The starting design was a helical minibinder of 82 residues directed against ShcO1, a type III chaperone from Pseudomonadota.

Target sequence: MDNYPTQRLENVLRPLGADSAQLEALRQEGHLLWPLSAGNECLLVASADGKSVFIIHSLTSIDPEQDGRLLALSLHLNLTPAHTLNASIALDIDQRLLCLRYSHSLTHGDAEPLGQVLEQLQQLSLQLRETIARFRQDQQALLNRSANPAAMRGRSLMSEKQP

Starting design: MSIEELLDPKFIRKLLISIGQGDNKESQFKLLIAYLKSFEKLDDPKIKKKVEELFKLVEETAKRTGMYEEYKKALEEYERSR

Structure prediction before any mutation:
């Protein structure tokens, strides 16, 4: 009987509909692109000890030289776990991507089923993508308004009325 | 947000407390390192000096709170990937 790092994940994914080609790819590479609804997908990575799976959703491309404010937002969101369901936003510097990352135990008897976790994380990732897109739109709009000196002149530069 | 708010030591200290309370320390340090490094490209001496001070704060805090290994791994990975 061979024990290998992906065995637990394979056994969990089979009832979720993984076919033999998907499971073979997972066993050979240690990771698998998992299809989700509406043409979306996430990356599943078996941990080296076989006890966990990392679930990774791409959120957005990032240029660290231009996107410092987005990095600040990401750090702020990680301060408030309720917004990330105990997942964290992480940087894949090689691919210039912000990702949502969650570690799921395959061995704890009280852990939610993987299928339910995948659905929750997909919903969170979609919400975060929308938050990021709106943040970028709002920051561009604020920068455009800040280039109008008349709006900024006056007491405290007329940007706030209350102390 | 102004540069002063983005590089406020109080914000950095809050982040370090949060990293210490979590169980994803290396990943959070990578994000913090990328954040601080993003300001080095502005090529402004005041900003470069402030970033250097914040990196010192981060390193000293990581040592005092038992997170130095996670910080060093995150820094090494970031530097290798640049």
């Amino acid at each position: 009987m061979d024990n290998y790092p992906t065995q637990r994940l394979e056994n969990v994914l089979r009832p979720l509909g993984a076919d033999s080609a998907q499971l073979e790819a997972l066993r050979q590479e240690g990771h698998l692109l998992w299809p989700l609804s509406a043409g979306n997908e996430c990356l599943l990575v078996a941990s080296a000890d076989g006890k966990s799976v990392f679930i990774i959703h791409s959120l957005t491309s990032i240029d660290p030289e231009q996107d410092g404010r987005l990095l600040a937002l990401s750090l702020h969101l990680n301060l408030t776990p309720a917004h990330t369901l105990n997942a964290s936003i992480a940087l894949d510097i090689d691919q210039r991507l912000l990702c949502l990352r969650y570690s799921h135990s395959l061995t704890h008897g009280d852990a939610e089923p993987l299928g339910q976790v995948l659905e929750q994380l997909q919903q969170l990732s979609l919400q975060l993508r929308e938050t990021i897109a709106r943040f970028r739109q709002d920051q561009q709009a604020l920068l455009n308004r800040s280039a109008n000196p008349a709006a900024m002149r006056g007491r405290s530069l007329m940007s706030e009325k209350q102390p | 947000m102004s540069i002063e708010e983005l590089l406020d030591p109080k914000f950095i200290r809050k982040l370090l407390i949060s990293i210490g309370q979590g169980d994803n320390k290396e990943s959070q340090f990578k994000l913090l390192i990328a954040y601080l490094k993003s300001f080095e490209k502005l090529d402004d001496p005041k900003i470069k000096k402030k970033v250097e001070e914040l990196f010192k704060l981060v390193e000293e805090t990581a040592k005092r709170t038992g997170m130095y290994e996670e910080y060093k791994k995150a820094l090494e990975e970031y530097e290798r990937s640049r």

Binder L15, S18, L31 and Y35 lay against a helical stretch of the target running from L71 to L79. Binder N24 hydrogen-bonded to target strand residues S88 and R101, while Y78 and S81 in the binder's fifth helix met the target loop carrying I93. All structures were computed, and the effect of each replacement was inferred from the predicted interface, without measurement. Each candidate was made from, and compared with, the best design so far, called the template.

## Candidate 1: L32I

L32I altered a leucine in the binder's third helix that only grazed target L75. The candidate scored below the template and could not be placed confidently. The old contact explains little, although β-branched isoleucine may suit a helix less well.

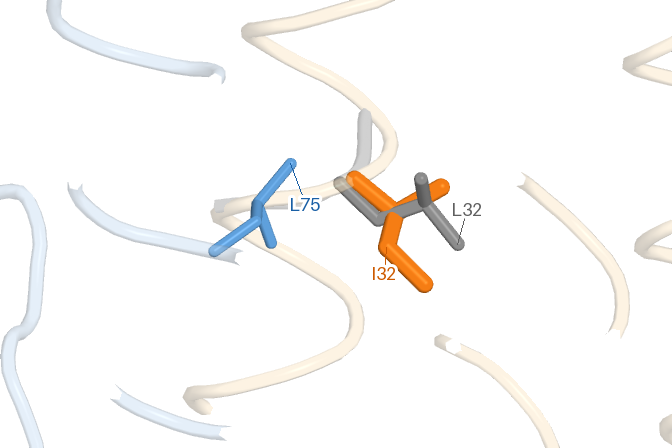
L32I overlaid on the earlier pose near target L75, with the old side chain gray, the new one orange and target residues blue. Dashes in these pictures mark polar contacts in a single prediction; some don't hold up in repeat predictions, and the text doesn't count them.

## Candidate 2: S81F

Binder S81 rested on target I93 and hydrogen-bonded to D94. S81F was expected to enhance affinity greatly and entered the template. The phenylalanine packed against both residues, and a backbone hydrogen bond formed with target R96. A larger side chain probably covered this loop more fully.

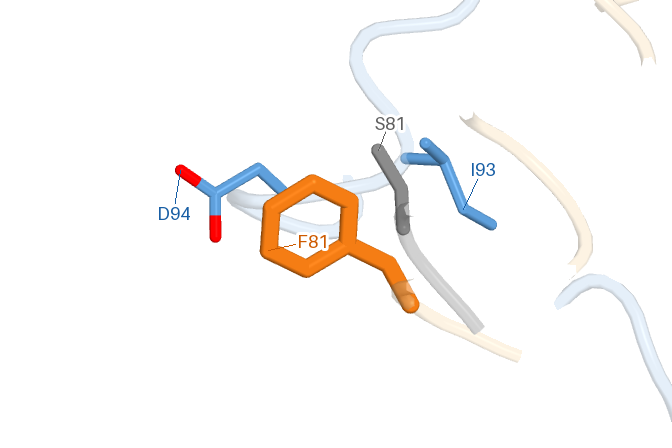
S81F beside target I93 and D94.

## Candidate 3: Y35N

Y35N shortened a third-helix residue lying across target L71, A72 and L75. Predicted affinity fell. Asparagine kept all three partners, but a short polar group may cover this nonpolar surface poorly. Binder K41 also lost contact with target E65.

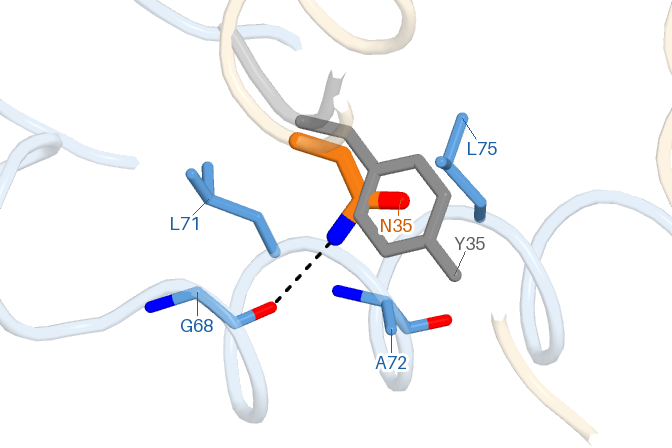
Y35N with target G68, L71, A72 and L75.

## Candidate 4: N24D and K30L

N24D changed a loop residue that hydrogen-bonded to target S88 and leaned on R101, while K30L changed a third-helix lysine that brushed target L91. The pair scored above the template and was carried forward. D24 formed a salt bridge with R101, and L30 packed on target I93. Both charge pairing and nonpolar burial are plausible benefits, but their contributions were not separated.

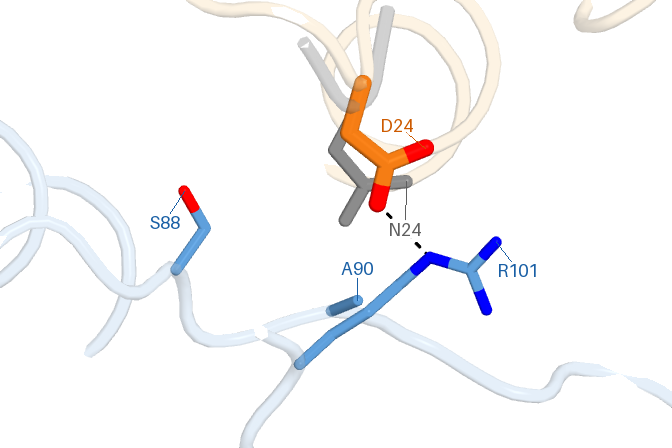
N24D near target S88, A90 and R101.

## Candidate 5: L15P

In the binder's second helix, L15P replaced a leucine resting on target L75 and L79. This was expected to reduce affinity. Proline retained both contacts, but it lacks a backbone amide hydrogen and may have distorted the helix. Nearby binder F11 shifted from target L79 toward A72.

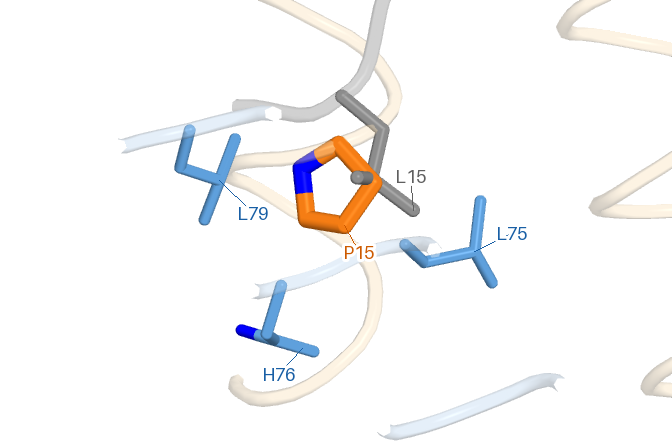
L15P with target L75, H76 and L79.

## Candidate 6: L31A

L31A trimmed a third-helix leucine seated against target S74 and L75. The candidate scored far below the template, and no reliable binding arrangement emerged. A methyl group presumably left much of the leucine's space unfilled.

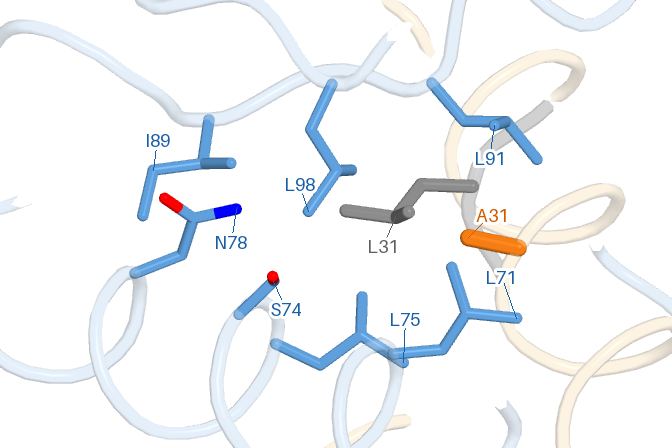
L31A among target L71, S74, L75, N78 and L91.

## Candidate 7: L32E and E77D

L32E put an acid where leucine had grazed target L75. E77D shortened a fifth-helix glutamate that touched target I93 and lay near the like charge of D94. Together they were expected to reduce affinity sharply, and the binder's position became uncertain. Charge beside a nonpolar surface or poorer reach to I93 could have been responsible.

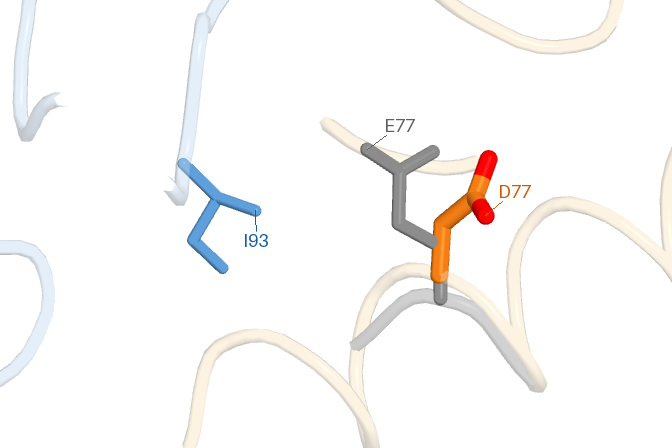
E77D overlaid on the earlier pose beside target I93.

## Candidate 8: L30W

The binder leucine packed on target I93 was enlarged by L30W. The result scored far below the template and yielded no trustworthy pose. The indole ring may have been too bulky for the space beside this loop.

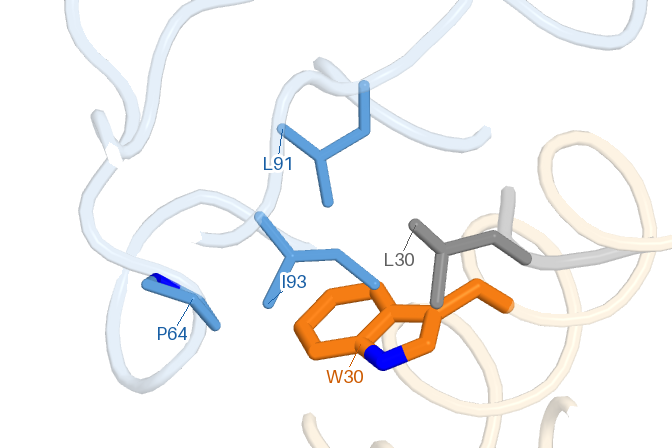
L30W near target P64, L91 and I93.

## Candidate 9: D24P

D24P replaced the binder's salt-bridge partner for target R101. It scored below the template. Proline made only glancing contact with the arginine, so lost charge pairing is a likely explanation, perhaps compounded by a stiffer loop.

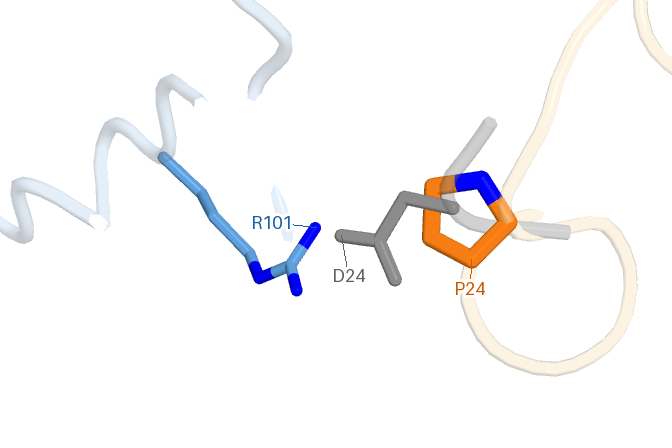
D24P beside target R101.

## Candidate 10: F81R

Binder F81, by then against target I93, D94 and R96, was changed by F81R. Expected affinity was essentially unchanged, and phenylalanine was retained. Arginine packed only on I93, suggesting that a long side chain could serve here without being aromatic.

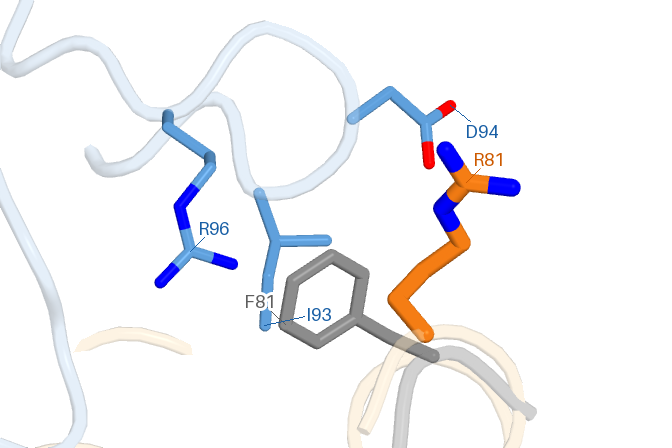
F81R with target I93, D94 and R96.

## Candidate 11: L31I

L31I exchanged the leucine on target S74 and L75 for its isomer. A large reduction in affinity was predicted, even though isoleucine reached target L71, L75, A90 and L91. Touching more residues did not mean fitting better, and the site appeared sensitive to where the side chain branched.

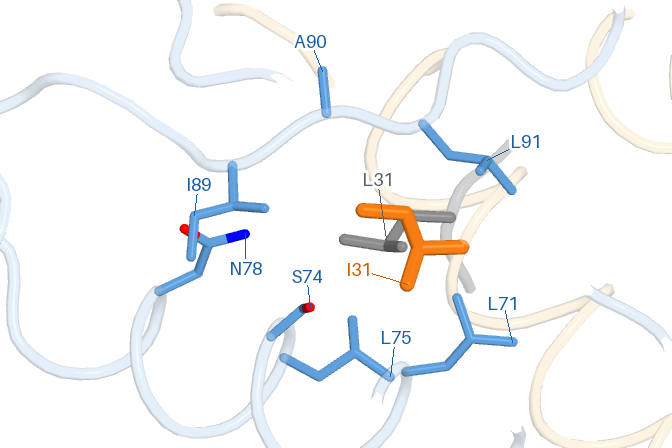
L31I among target L71, S74, L75, A90 and L91.

## Candidate 12: L31V and L32R

L31V shortened the leucine against target S74 and L75, and L32R gave a positive charge to its neighbor at the edge of L75. This candidate scored far below the template, with no confident placement. The outcome matched the earlier sensitivity of both positions and could not be assigned to either alone.

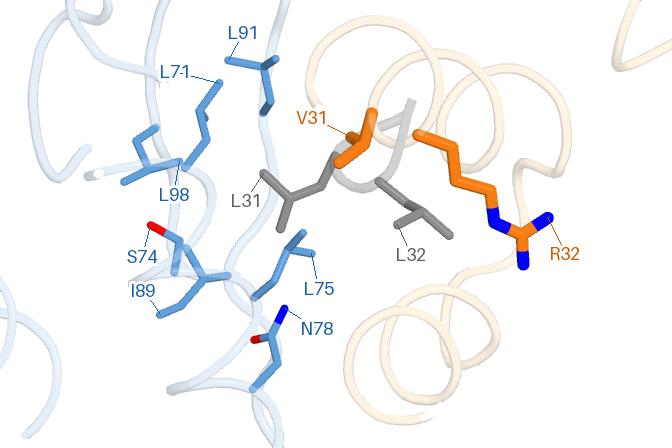
L31V and L32R near target L71, S74, L75 and N78.

## Candidate 13: Y35E

Y35E substituted an acid for the tyrosine spanning target L71, A72 and L75. It scored about level with the template, which was kept. Glutamate preserved all three contacts. Its extra methylene may have provided coverage that asparagine lacked, although small shifts elsewhere complicate that reading.

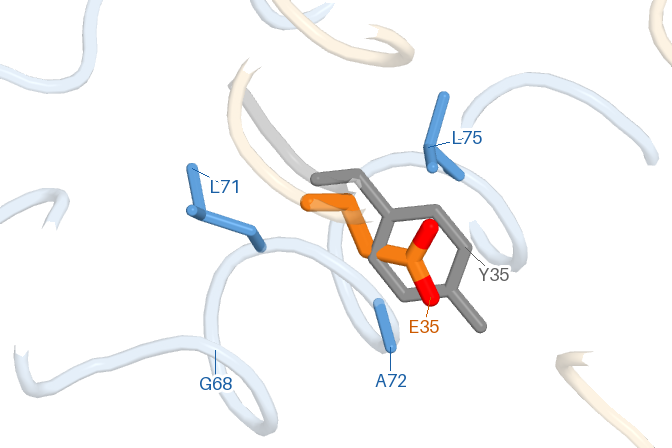
Y35E with target G68, L71, A72 and L75.

## Candidate 14: L6A

In the binder's first helix, L6A shortened a leucine that skimmed target R69 and A72. The replacement was expected to enhance affinity and joined the template. Alanine made no lasting target contact, but binder A34 now packed on target L71. Removing peripheral bulk may have let the third helix settle closer.

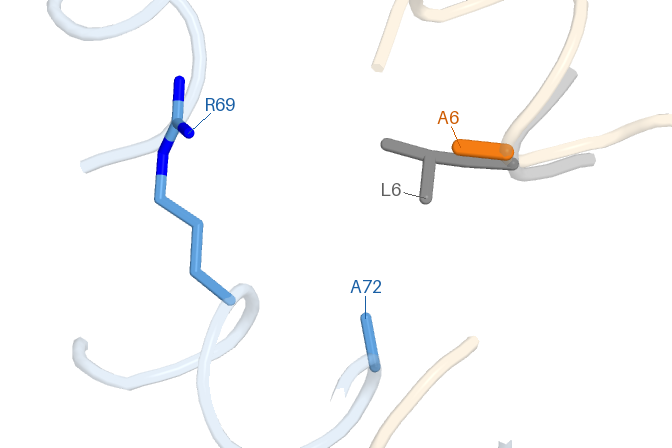
L6A near target R69 and A72.

## Candidate 15: F11L and D24Y

F11L altered a second-helix phenylalanine resting on target H76 and L79, and D24Y replaced the aspartate paired with target R101. The combination scored far below the template. L11 scarcely reached L79. Y24 spread over target A87, S88 and R101 to S103, hydrogen-bonding to the S103 backbone, but these contacts apparently did not offset the lost ring packing and salt bridge.

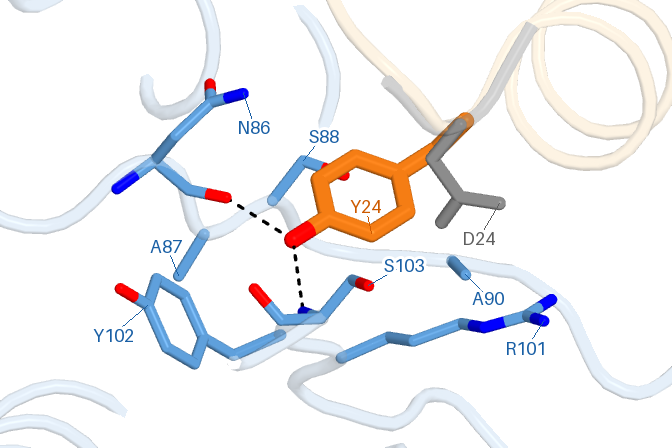
D24Y against target A87, S88, R101, Y102 and S103.

## Candidate 16: F11L

Here F11L alone replaced the ring on target H76 and L79. Affinity was expected to drop steeply. Leucine again lost H76 and only brushed L79, suggesting that phenylalanine's reach and flat face mattered. This replacement could by itself account for the preceding result, leaving the effect of D24Y unresolved.

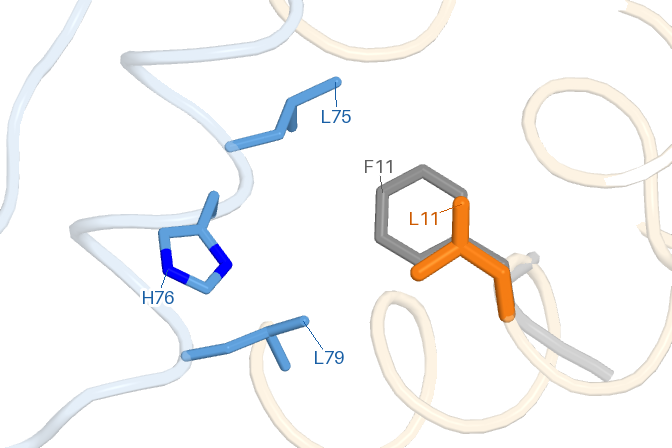
F11L with target L75, H76 and L79.

## Candidate 17: S2K and L32D

S2K changed a residue near the binder's N terminus with no stable target contact, while L32D changed the leucine bordering target L75. The candidate scored far below the template and lacked a dependable pose. L32D was the likelier cause, since every candidate altered there had lost its placement, but it was not tested alone.

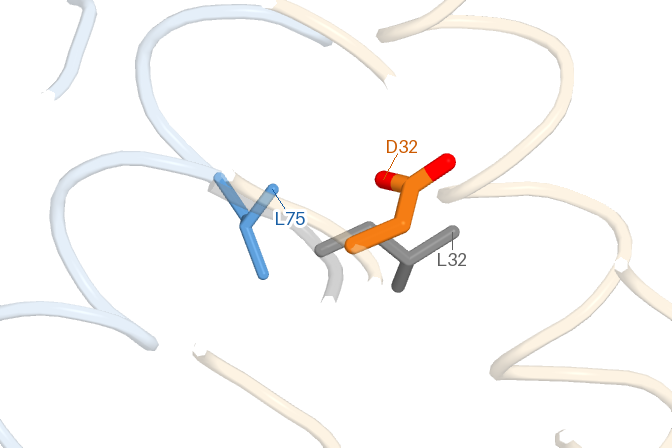
L32D overlaid on the earlier pose beside target L75.

## Candidate 18: F11L and F39Y

F11L, at the contact with target H76 and L79, was combined with F39Y, at a third-helix position that made no steady target contact. Expected affinity was greatly reduced. L11 once more only grazed L79, and Y39 did not engage the target, offering no evident compensation.

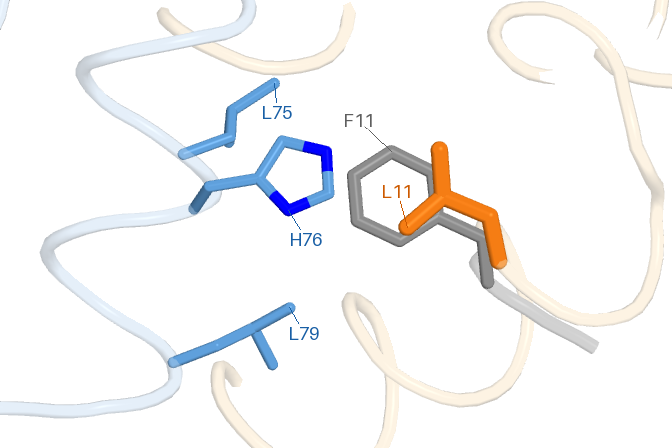
F11L beside target L75, H76 and L79.

## The final design and the target's preferences

Candidate 14 was the best overall, carrying L6A, N24D, K30L and S81F. It scored far above the starting design, and its interface was predicted with confidence.

Final design: MSIEEALDPKFIRKLLISIGQGDDKESQFLLLIAYLKSFEKLDDPKIKKKVEELFKLVEETAKRTGMYEEYKKALEEYERFR

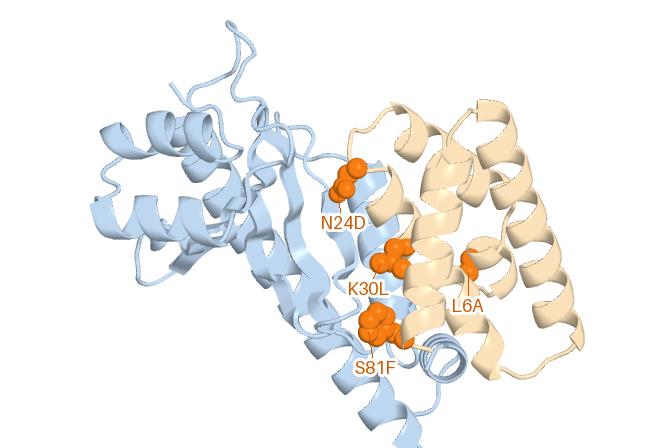
The final complex, with the target pale blue, the binder pale orange and side chains that differ from the start as orange spheres.

The predictions favored close nonpolar packing along the target helix from L71 to L79: phenylalanine at binder position 11 and leucine at positions 15 and 31. Position 31 tolerated neither a smaller side chain nor an isomer. Leucine was also preferred at 32 despite its slight contact, possibly because it supported the binder's fold. Position 35 accepted tyrosine or glutamate, and position 6 did better with alanine than with leucine.

At the target's I93 loop, the models favored a large side chain at binder position 81, either phenylalanine or arginine. Leucine at 30 and an aspartate at 24 facing target R101 were favored as a pair. Binder Q28, hydrogen-bonded to target N78, S88 and the I89 backbone, and R82, salt-bridged to target E65, added polar contacts that were never varied.

The predictions argued against leucine at 11, proline at 15 or 24, tryptophan at 30, alanine or β-branching at 31, isoleucine at 32 and asparagine at 35. Charge at 32 also appeared unfavorable, although it was only tested alongside other replacements.